Mutating a minibinder against a RelE/ParE family toxin

The target is a RelE/ParE family toxin from a type II toxin-antitoxin system: MTYKVILSTEVSQAIDSIHGYITTVLLSPQSAKNTVARILDGLKSLETFPEAGFDADEKIGLKINSKYPTRGKIIGQYILLYFIDQAQKTVFLSHLFHTKSDYVTLLQSKNNKNSKSSF

The starting design is an 83-residue minibinder: DPAVLELAIVRERVSEVREVEVRVAGVVVRFTVDPERDADGLVRRRFPGRDADGRPVTVNLIHLVPEEDGEPLLYLMVYVVRQ

Predicted structure:
Amino acid sequence: MTYKVILSTEVSQAIDSIHGYITTVLLSPQSAKNTVARILDGLKSLETFPEAGFDADEKIGLKINSKYPTRGKIIGQYILLYFIDQAQKTVFLSHLFHTKSDYVTLLQSKNNKNSKSSF
Amino acid sequence: DPAVLELAIVRERVSEVREVEVRVAGVVVRFTVDPERDADGLVRRRFPGRDADGRPVTVNLIHLVPEEDGEPLLYLMVYVVRQ
Repeated sequence: MTYKVILSTEVSQAIDSIHGYITTVLLSPQSAKNTVARILDGLKSLETFPEAGFDADEKIGLKINSKYPTRGKIIGQYILLYFIDQAQKTVFLSHLFHTKSDYVTLLQSKNNKNSKSSF
Repeated sequence: DPAVLELAIVRERVSEVREVEVRVAGVVVRFTVDPERDADGLVRRRFPGRDADGRPVTVNLIHLVPEEDGEPLLYLMVYVVRQ
């Protein structure tokens, strides 16, 4: 049984930004390539193991989406936030942040300015 | 809402130049992968297409070919944005 994975614009843009930063700022194009490959491998694993992640709402102390519990998955130095719709067998990718970034504050700021879910 | 982006992620060995075909959201995407040319970085392309109902879409393609265990390995992400 495999799940369909739905990409958000935030995750797509985050992947581009991660690649660009490591390539052009850190001047490490091989590391950039390997990092993106690890991220894509982590995304693909959700097709078979969507429930392997952790409860991100509990860990963060913030209910990120009003409709779905938020799951988290650590991929190297990054945290992927996503949702599962079990009835549709679908995973919705929400955000991808560096684990050391202040992503909790970023999520709270976005929730205050735009309280509507974008799914 | 155009933010709903169906995607396909492909992971497979690529030892020589080949054409890759992927179906996503009723769109068939074909492109060439060259493991030596594409080893240097991420390839990103956007181009117009049509879904199975003839509706216009934008196709987004990201691919790269890192080495894993000394072998070139294609990582490909394709997703479609409805107009």

The site combines a target strand, Lys4 to Leu7, with neighboring helices. Target Leu7, Ile15, Val36, Ala37, Leu40 and Leu43 offer a hydrophobic surface, with charged residues such as Asp16, Lys33, Asp41 and Lys44 alongside. The binder meets it mostly with its strands.

All structures and binding effects here are computed, and none has been measured. Each mutant is built on and compared with the reference, meaning the best design so far.

With I9V, predicted affinity falls. Binder Ile9, in strand 2, rests against target Leu43 and Lys44 and makes a backbone hydrogen bond to Lys44. Valine is a carbon shorter and may not reach as well, but the mutant has no reliable bound model to check this against.

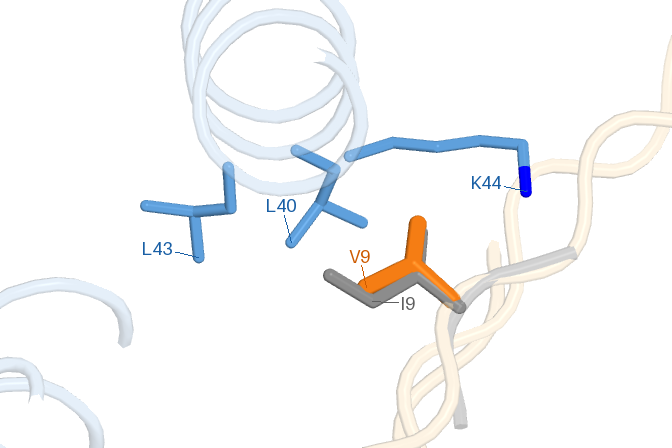
I9V beside target Leu40, Leu43 and Lys44, with the old side chain in gray, the new one in orange and target residues in blue. These views use one predicted model apiece and draw its polar contacts as dashes; a bond that most other predictions lack is treated as absent in the text.

L64Y also lowers predicted affinity. Binder Leu64, in strand 6, sits against target Lys33, Val36 and Ala37. A tyrosine ring may be too bulky there, though this mutant cannot be placed with confidence either.

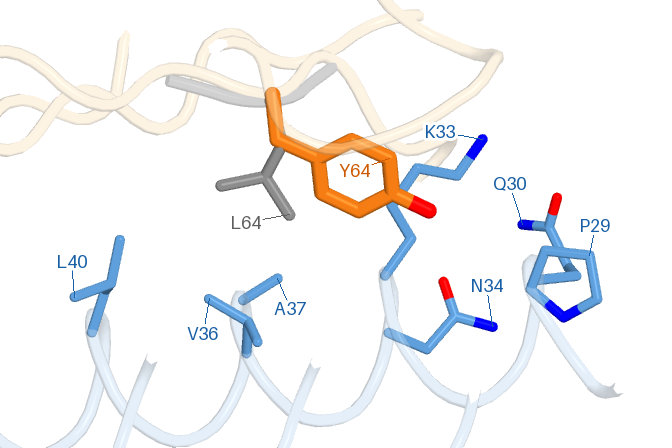
L64Y laid onto the earlier design's pose, near target Lys33, Val36, Ala37 and Leu40.

For V65Y + Y75I + M77Q, predicted affinity is far lower. In the reference, binder Val65 only grazes target Lys33, while in strand 7 Tyr75 covers target Ala37, Leu40 and Asp41, and Met77 reaches target Leu7, Ile15 and Leu40. A polar glutamine in that hydrophobic patch is a plausible culprit, but the mutations come together and the resulting pose is uncertain.

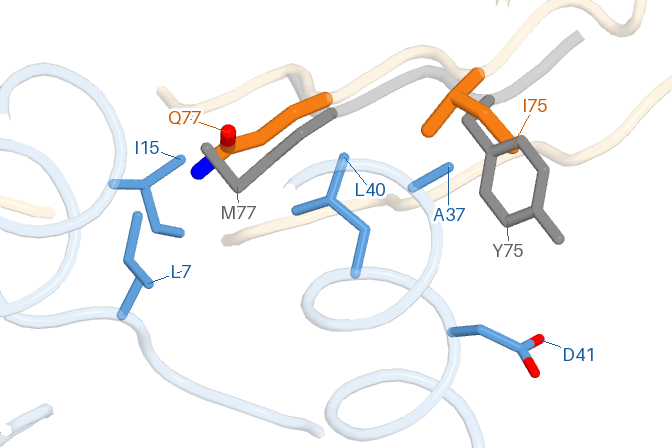
Y75I and M77Q with target Leu7, Ile15, Ala37, Leu40 and Asp41.

A3G + I62R + P66R raises predicted affinity sharply and becomes the reference. In strand 6, binder Ile62 hardly reached target Asp16, whereas Arg62 forms a salt bridge with it. Arg66 lies against target Asn34 and Ala37, where proline met Lys33 and Ala37, and loop position 3 has no steady contact before or after. Elsewhere, binder Asp1 and Val65 gain hydrogen bonds to target Thr9 and Lys33, respectively, while binder Leu42 leaves target Val36 and Tyr79 loses its hydrogen bond to target Ser12. The salt bridge is an attractive explanation, but this mutant does not isolate it.

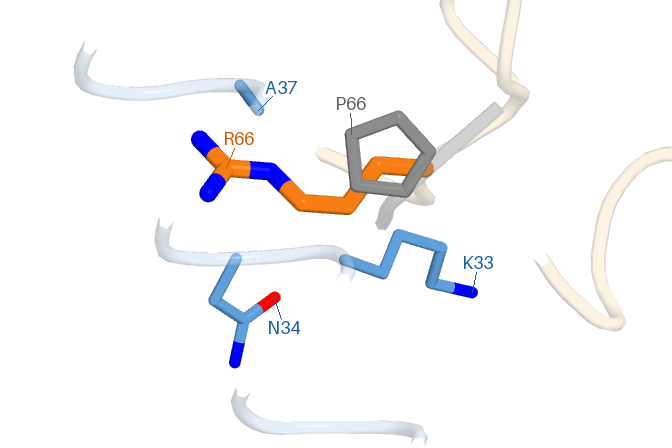
P66R with target Lys33, Asn34 and Ala37.

Predicted affinity decreases steeply with L5M + V65E + Y75R. Binder Met5 gains a backbone hydrogen bond with target Leu7, Glu65 keeps the one to target Lys33, and Arg75 adds a salt bridge to target Asp41. Binder Asp1 does lose its hydrogen bonds to target Thr9, and Val4 shifts from target Leu7 to Ile6, but the contacts do not readily explain so large a drop.

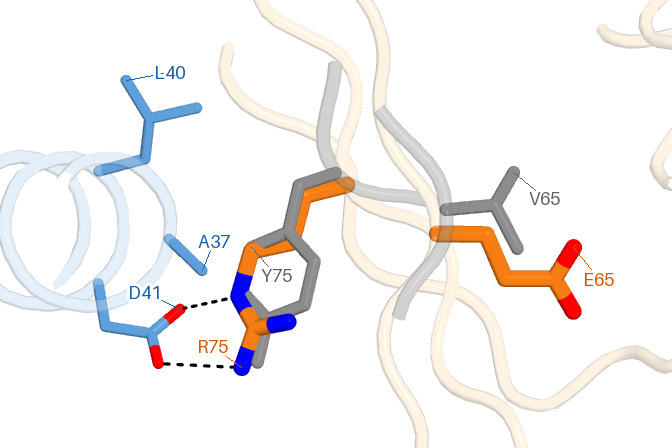
Y75R and V65E, shown with target Ala37, Leu40 and Asp41.

With Y79W, predicted affinity increases, and the mutation is carried forward. Both rings at this strand 7 position lie against target Leu7 and Ser12. Since the partners are unchanged, the larger indole presumably covers them more fully.

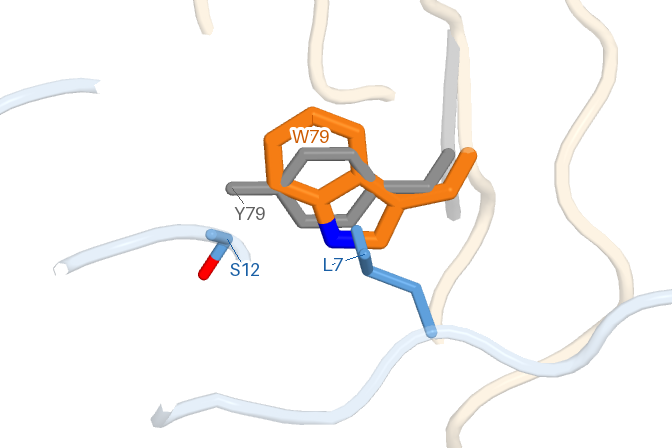
Y79W with target Leu7 and Ser12.

E6R + E68A + W79Y gives much lower predicted affinity. Binder Glu6 rested on target Lys4, but Arg6 only skims that strand, perhaps repelled by the lysine, and binder Leu7 loses its backbone pairing with target Val5. Position 68 has no steady contact either way. Tyr79 hydrogen-bonds to target Ser12 but gives up target Leu7, and undoing the previous gain probably accounts for part of the loss.

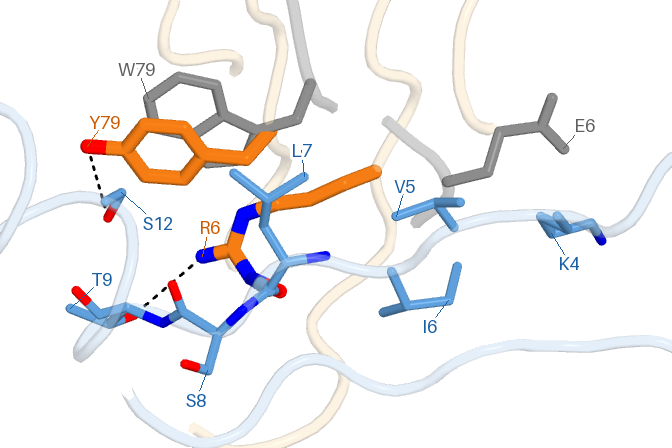
E6R and W79Y with target Lys4 through Thr9 and Ser12.

Predicted affinity falls with R44M. Binder Arg44, in strand 5, forms a salt bridge with target Asp16, while methionine merely brushes Asp16 and His19. Losing a positive charge beside the aspartate is the likely cost.

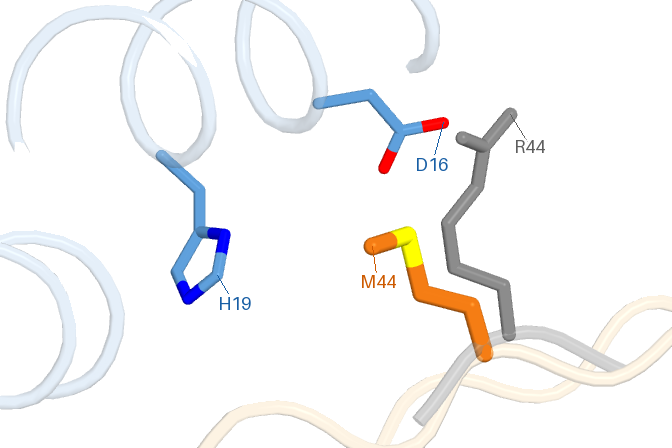
R44M with target Asp16 and His19.

R44K leaves predicted affinity about the same, so the reference keeps Arg44. Lysine makes only marginal contact with target Asp16, yet it is tolerated where methionine is not. This suggests that nearby positive charge matters more than a well-formed salt bridge.

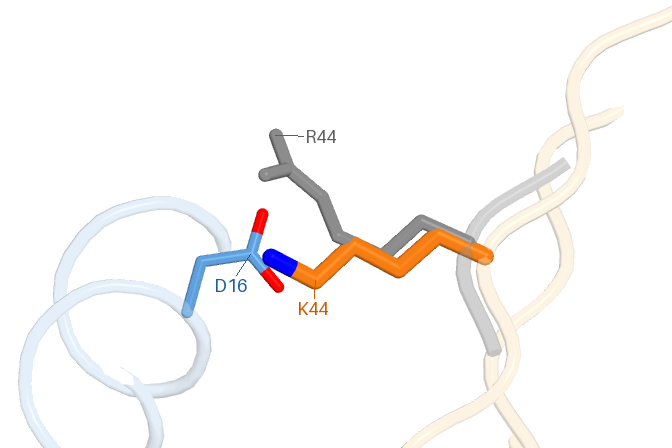
R44K with target Asp16.

With L42S, predicted affinity is essentially unchanged, and the mutation is not kept. This binder loop residue trades nonpolar contact with target His19 for a hydrogen bond to it. Histidine can take part in either interaction, which may be why the exchange comes out even.

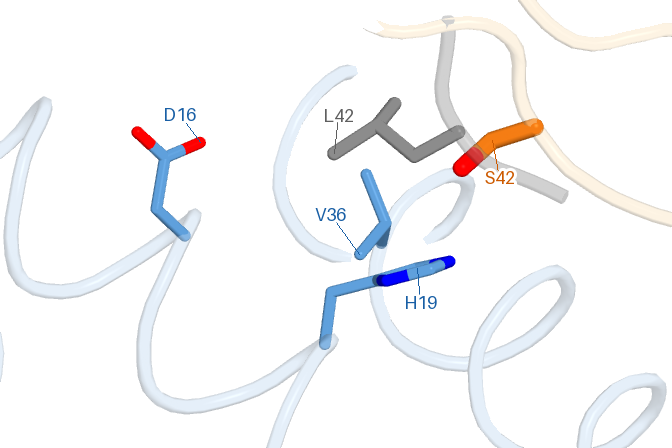
L42S with target Asp16, His19 and Val36.

Predicted affinity rises with L5G, making this the new reference. Binder Leu5, in strand 1, only grazed target Ile6 and Leu7. Gly5 forms a backbone-to-backbone hydrogen bond with target Leu7, and binder Val4 settles onto target Ser8 and Thr9. Removing leucine may let the strands pair more closely. Met5 made the same bond in an earlier mutant, so the bond does not require glycine.

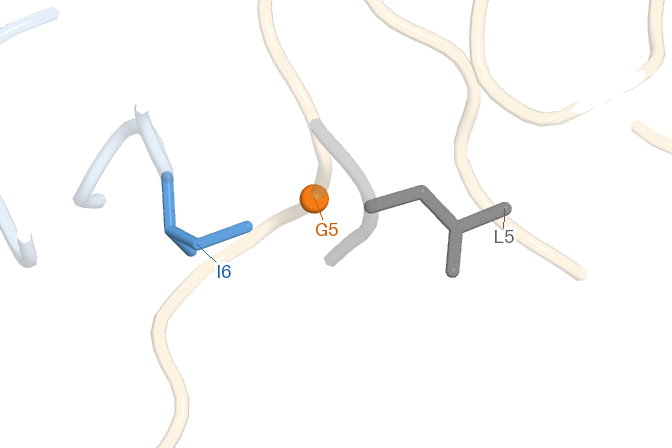
L5G with target Ile6.

For R44Y, predicted affinity is lower. Tyrosine loses the salt bridge to target Asp16 and finds no lasting contact in its place, and binder Val4 loses its packing along target Leu7 to Thr9. As with methionine, the result fits a preference for positive charge here.

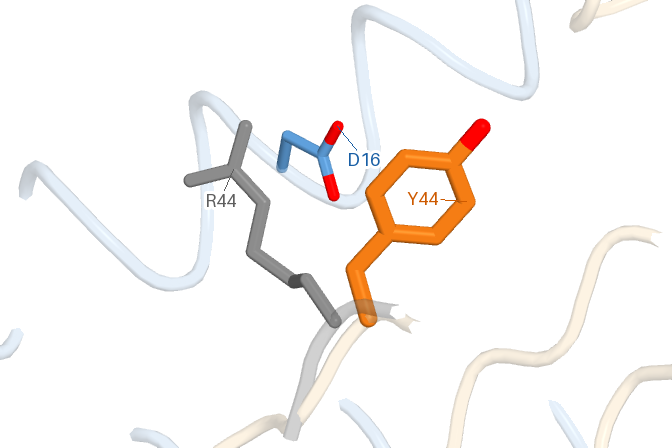
R44Y with target Asp16.

R62F decreases predicted affinity. Phenylalanine reaches target Ile15, His19 and Val36 but gives up the salt bridge to Asp16. The binder's N-terminus also rearranges, with Gly3 bonding to target Thr9 and Val4 losing its packing. The added hydrophobic contact apparently does not repay these losses.

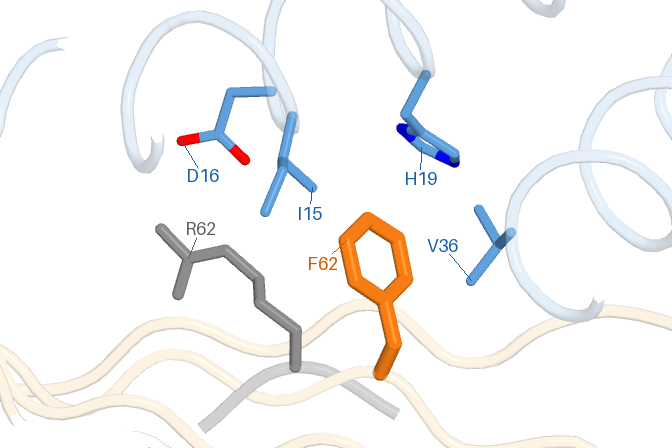
R62F with target Ile15, Asp16, His19 and Val36.

With V4R + M77V + W79Y, predicted affinity falls a long way. Binder Val4 paired with the backbone of target Leu7, whereas Arg4 leaves that strand for the target's terminal Phe119. The shorter Val77 still touches target Leu40 but no longer Leu7 or Ile15. Tyr79 keeps target Leu7 and hydrogen-bonds to Ser12. Lost strand pairing and thinner hydrophobic coverage could both contribute, and their shares cannot be separated.

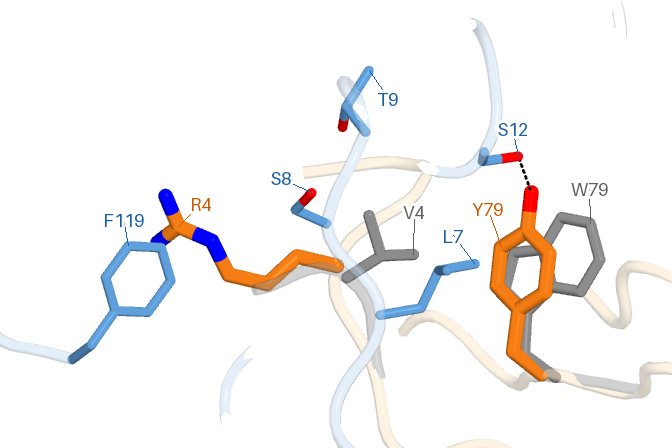
V4R and W79Y with target Leu7, Ser8, Thr9, Ser12 and Phe119.

Predicted affinity is lower with R62M. Methionine leans on target Ile15 instead of pairing with Asp16, and binder Trp79 loses contact with target Ser12. Both an aromatic and a flexible hydrophobe now trail arginine, which supports a role for its charge.

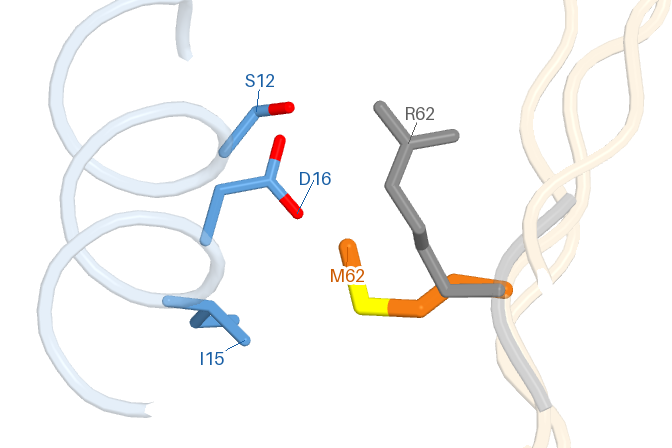
R62M with target Ser12, Ile15 and Asp16.

Y75F has little effect on predicted affinity, and Tyr75 stays. Either ring sits on target Ala37, so the hydroxyl appears dispensable.

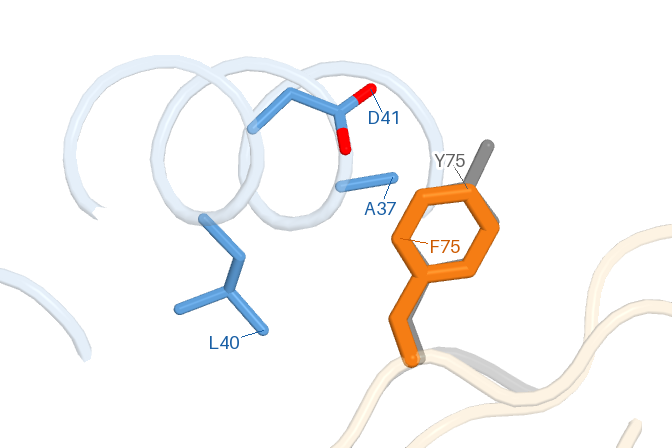
Y75F with target Ala37, Leu40 and Asp41.

With V4N, predicted affinity holds roughly steady, and the reference keeps Val4. Asparagine loses the backbone pairing with target Leu7 but stays against Ser8 and hydrogen-bonds to Thr9, as does the backbone of binder Gly3. The new polar contacts seem to offset what is lost.

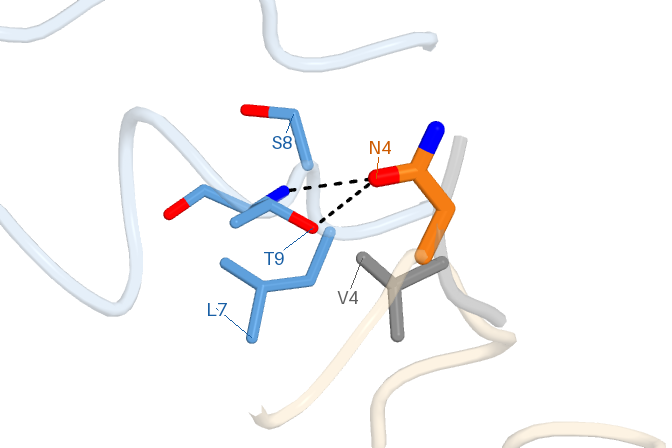
V4N with target Leu7, Ser8 and Thr9.

The best design overall carries A3G + L5G + I62R + P66R + Y79W, with a confidently modelled interface and far higher predicted affinity than the start: DPGVGELAIVRERVSEVREVEVRVAGVVVRFTVDPERDADGLVRRRFPGRDADGRPVTVNLRHLVREEDGEPLLYLMVWVVRQ

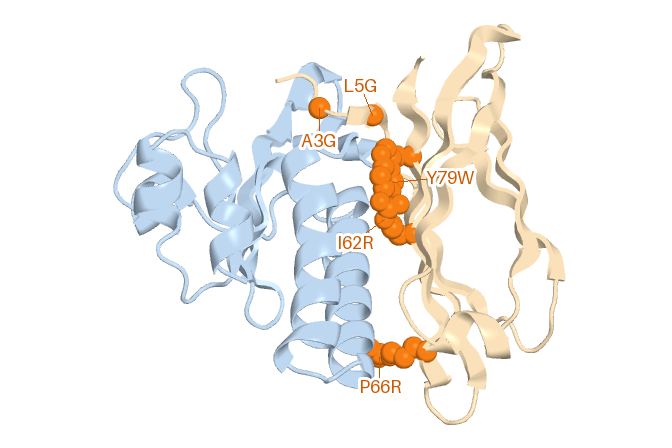
The final complex, with the target in pale blue, the binder in pale orange and side chains that differ from the start as orange spheres.

The predictions favor a binder that pairs its residues 4 to 7 with the backbone of target Val5 and Leu7, covers the hydrophobic surface, and places positive charge beside target Asp16. Along the paired strand, glycine does better than leucine at binder position 5, and position 4 takes valine or asparagine. For hydrophobic coverage, they favor binder Ile9 over valine, Leu64 over tyrosine and Trp79 over tyrosine, with either tyrosine or phenylalanine at 75. Near Asp16, they favor arginine at binder position 62 and arginine or lysine at 44, while 42 accepts leucine or serine.

The clearest thing to avoid is replacing those positive charges with hydrophobic or aromatic side chains, even when new contacts appear. It also looks prudent to keep binder Glu6 and the long, nonpolar Met77, and to avoid arginine at 4 or 75, although those large losses in predicted affinity come only from combined mutations.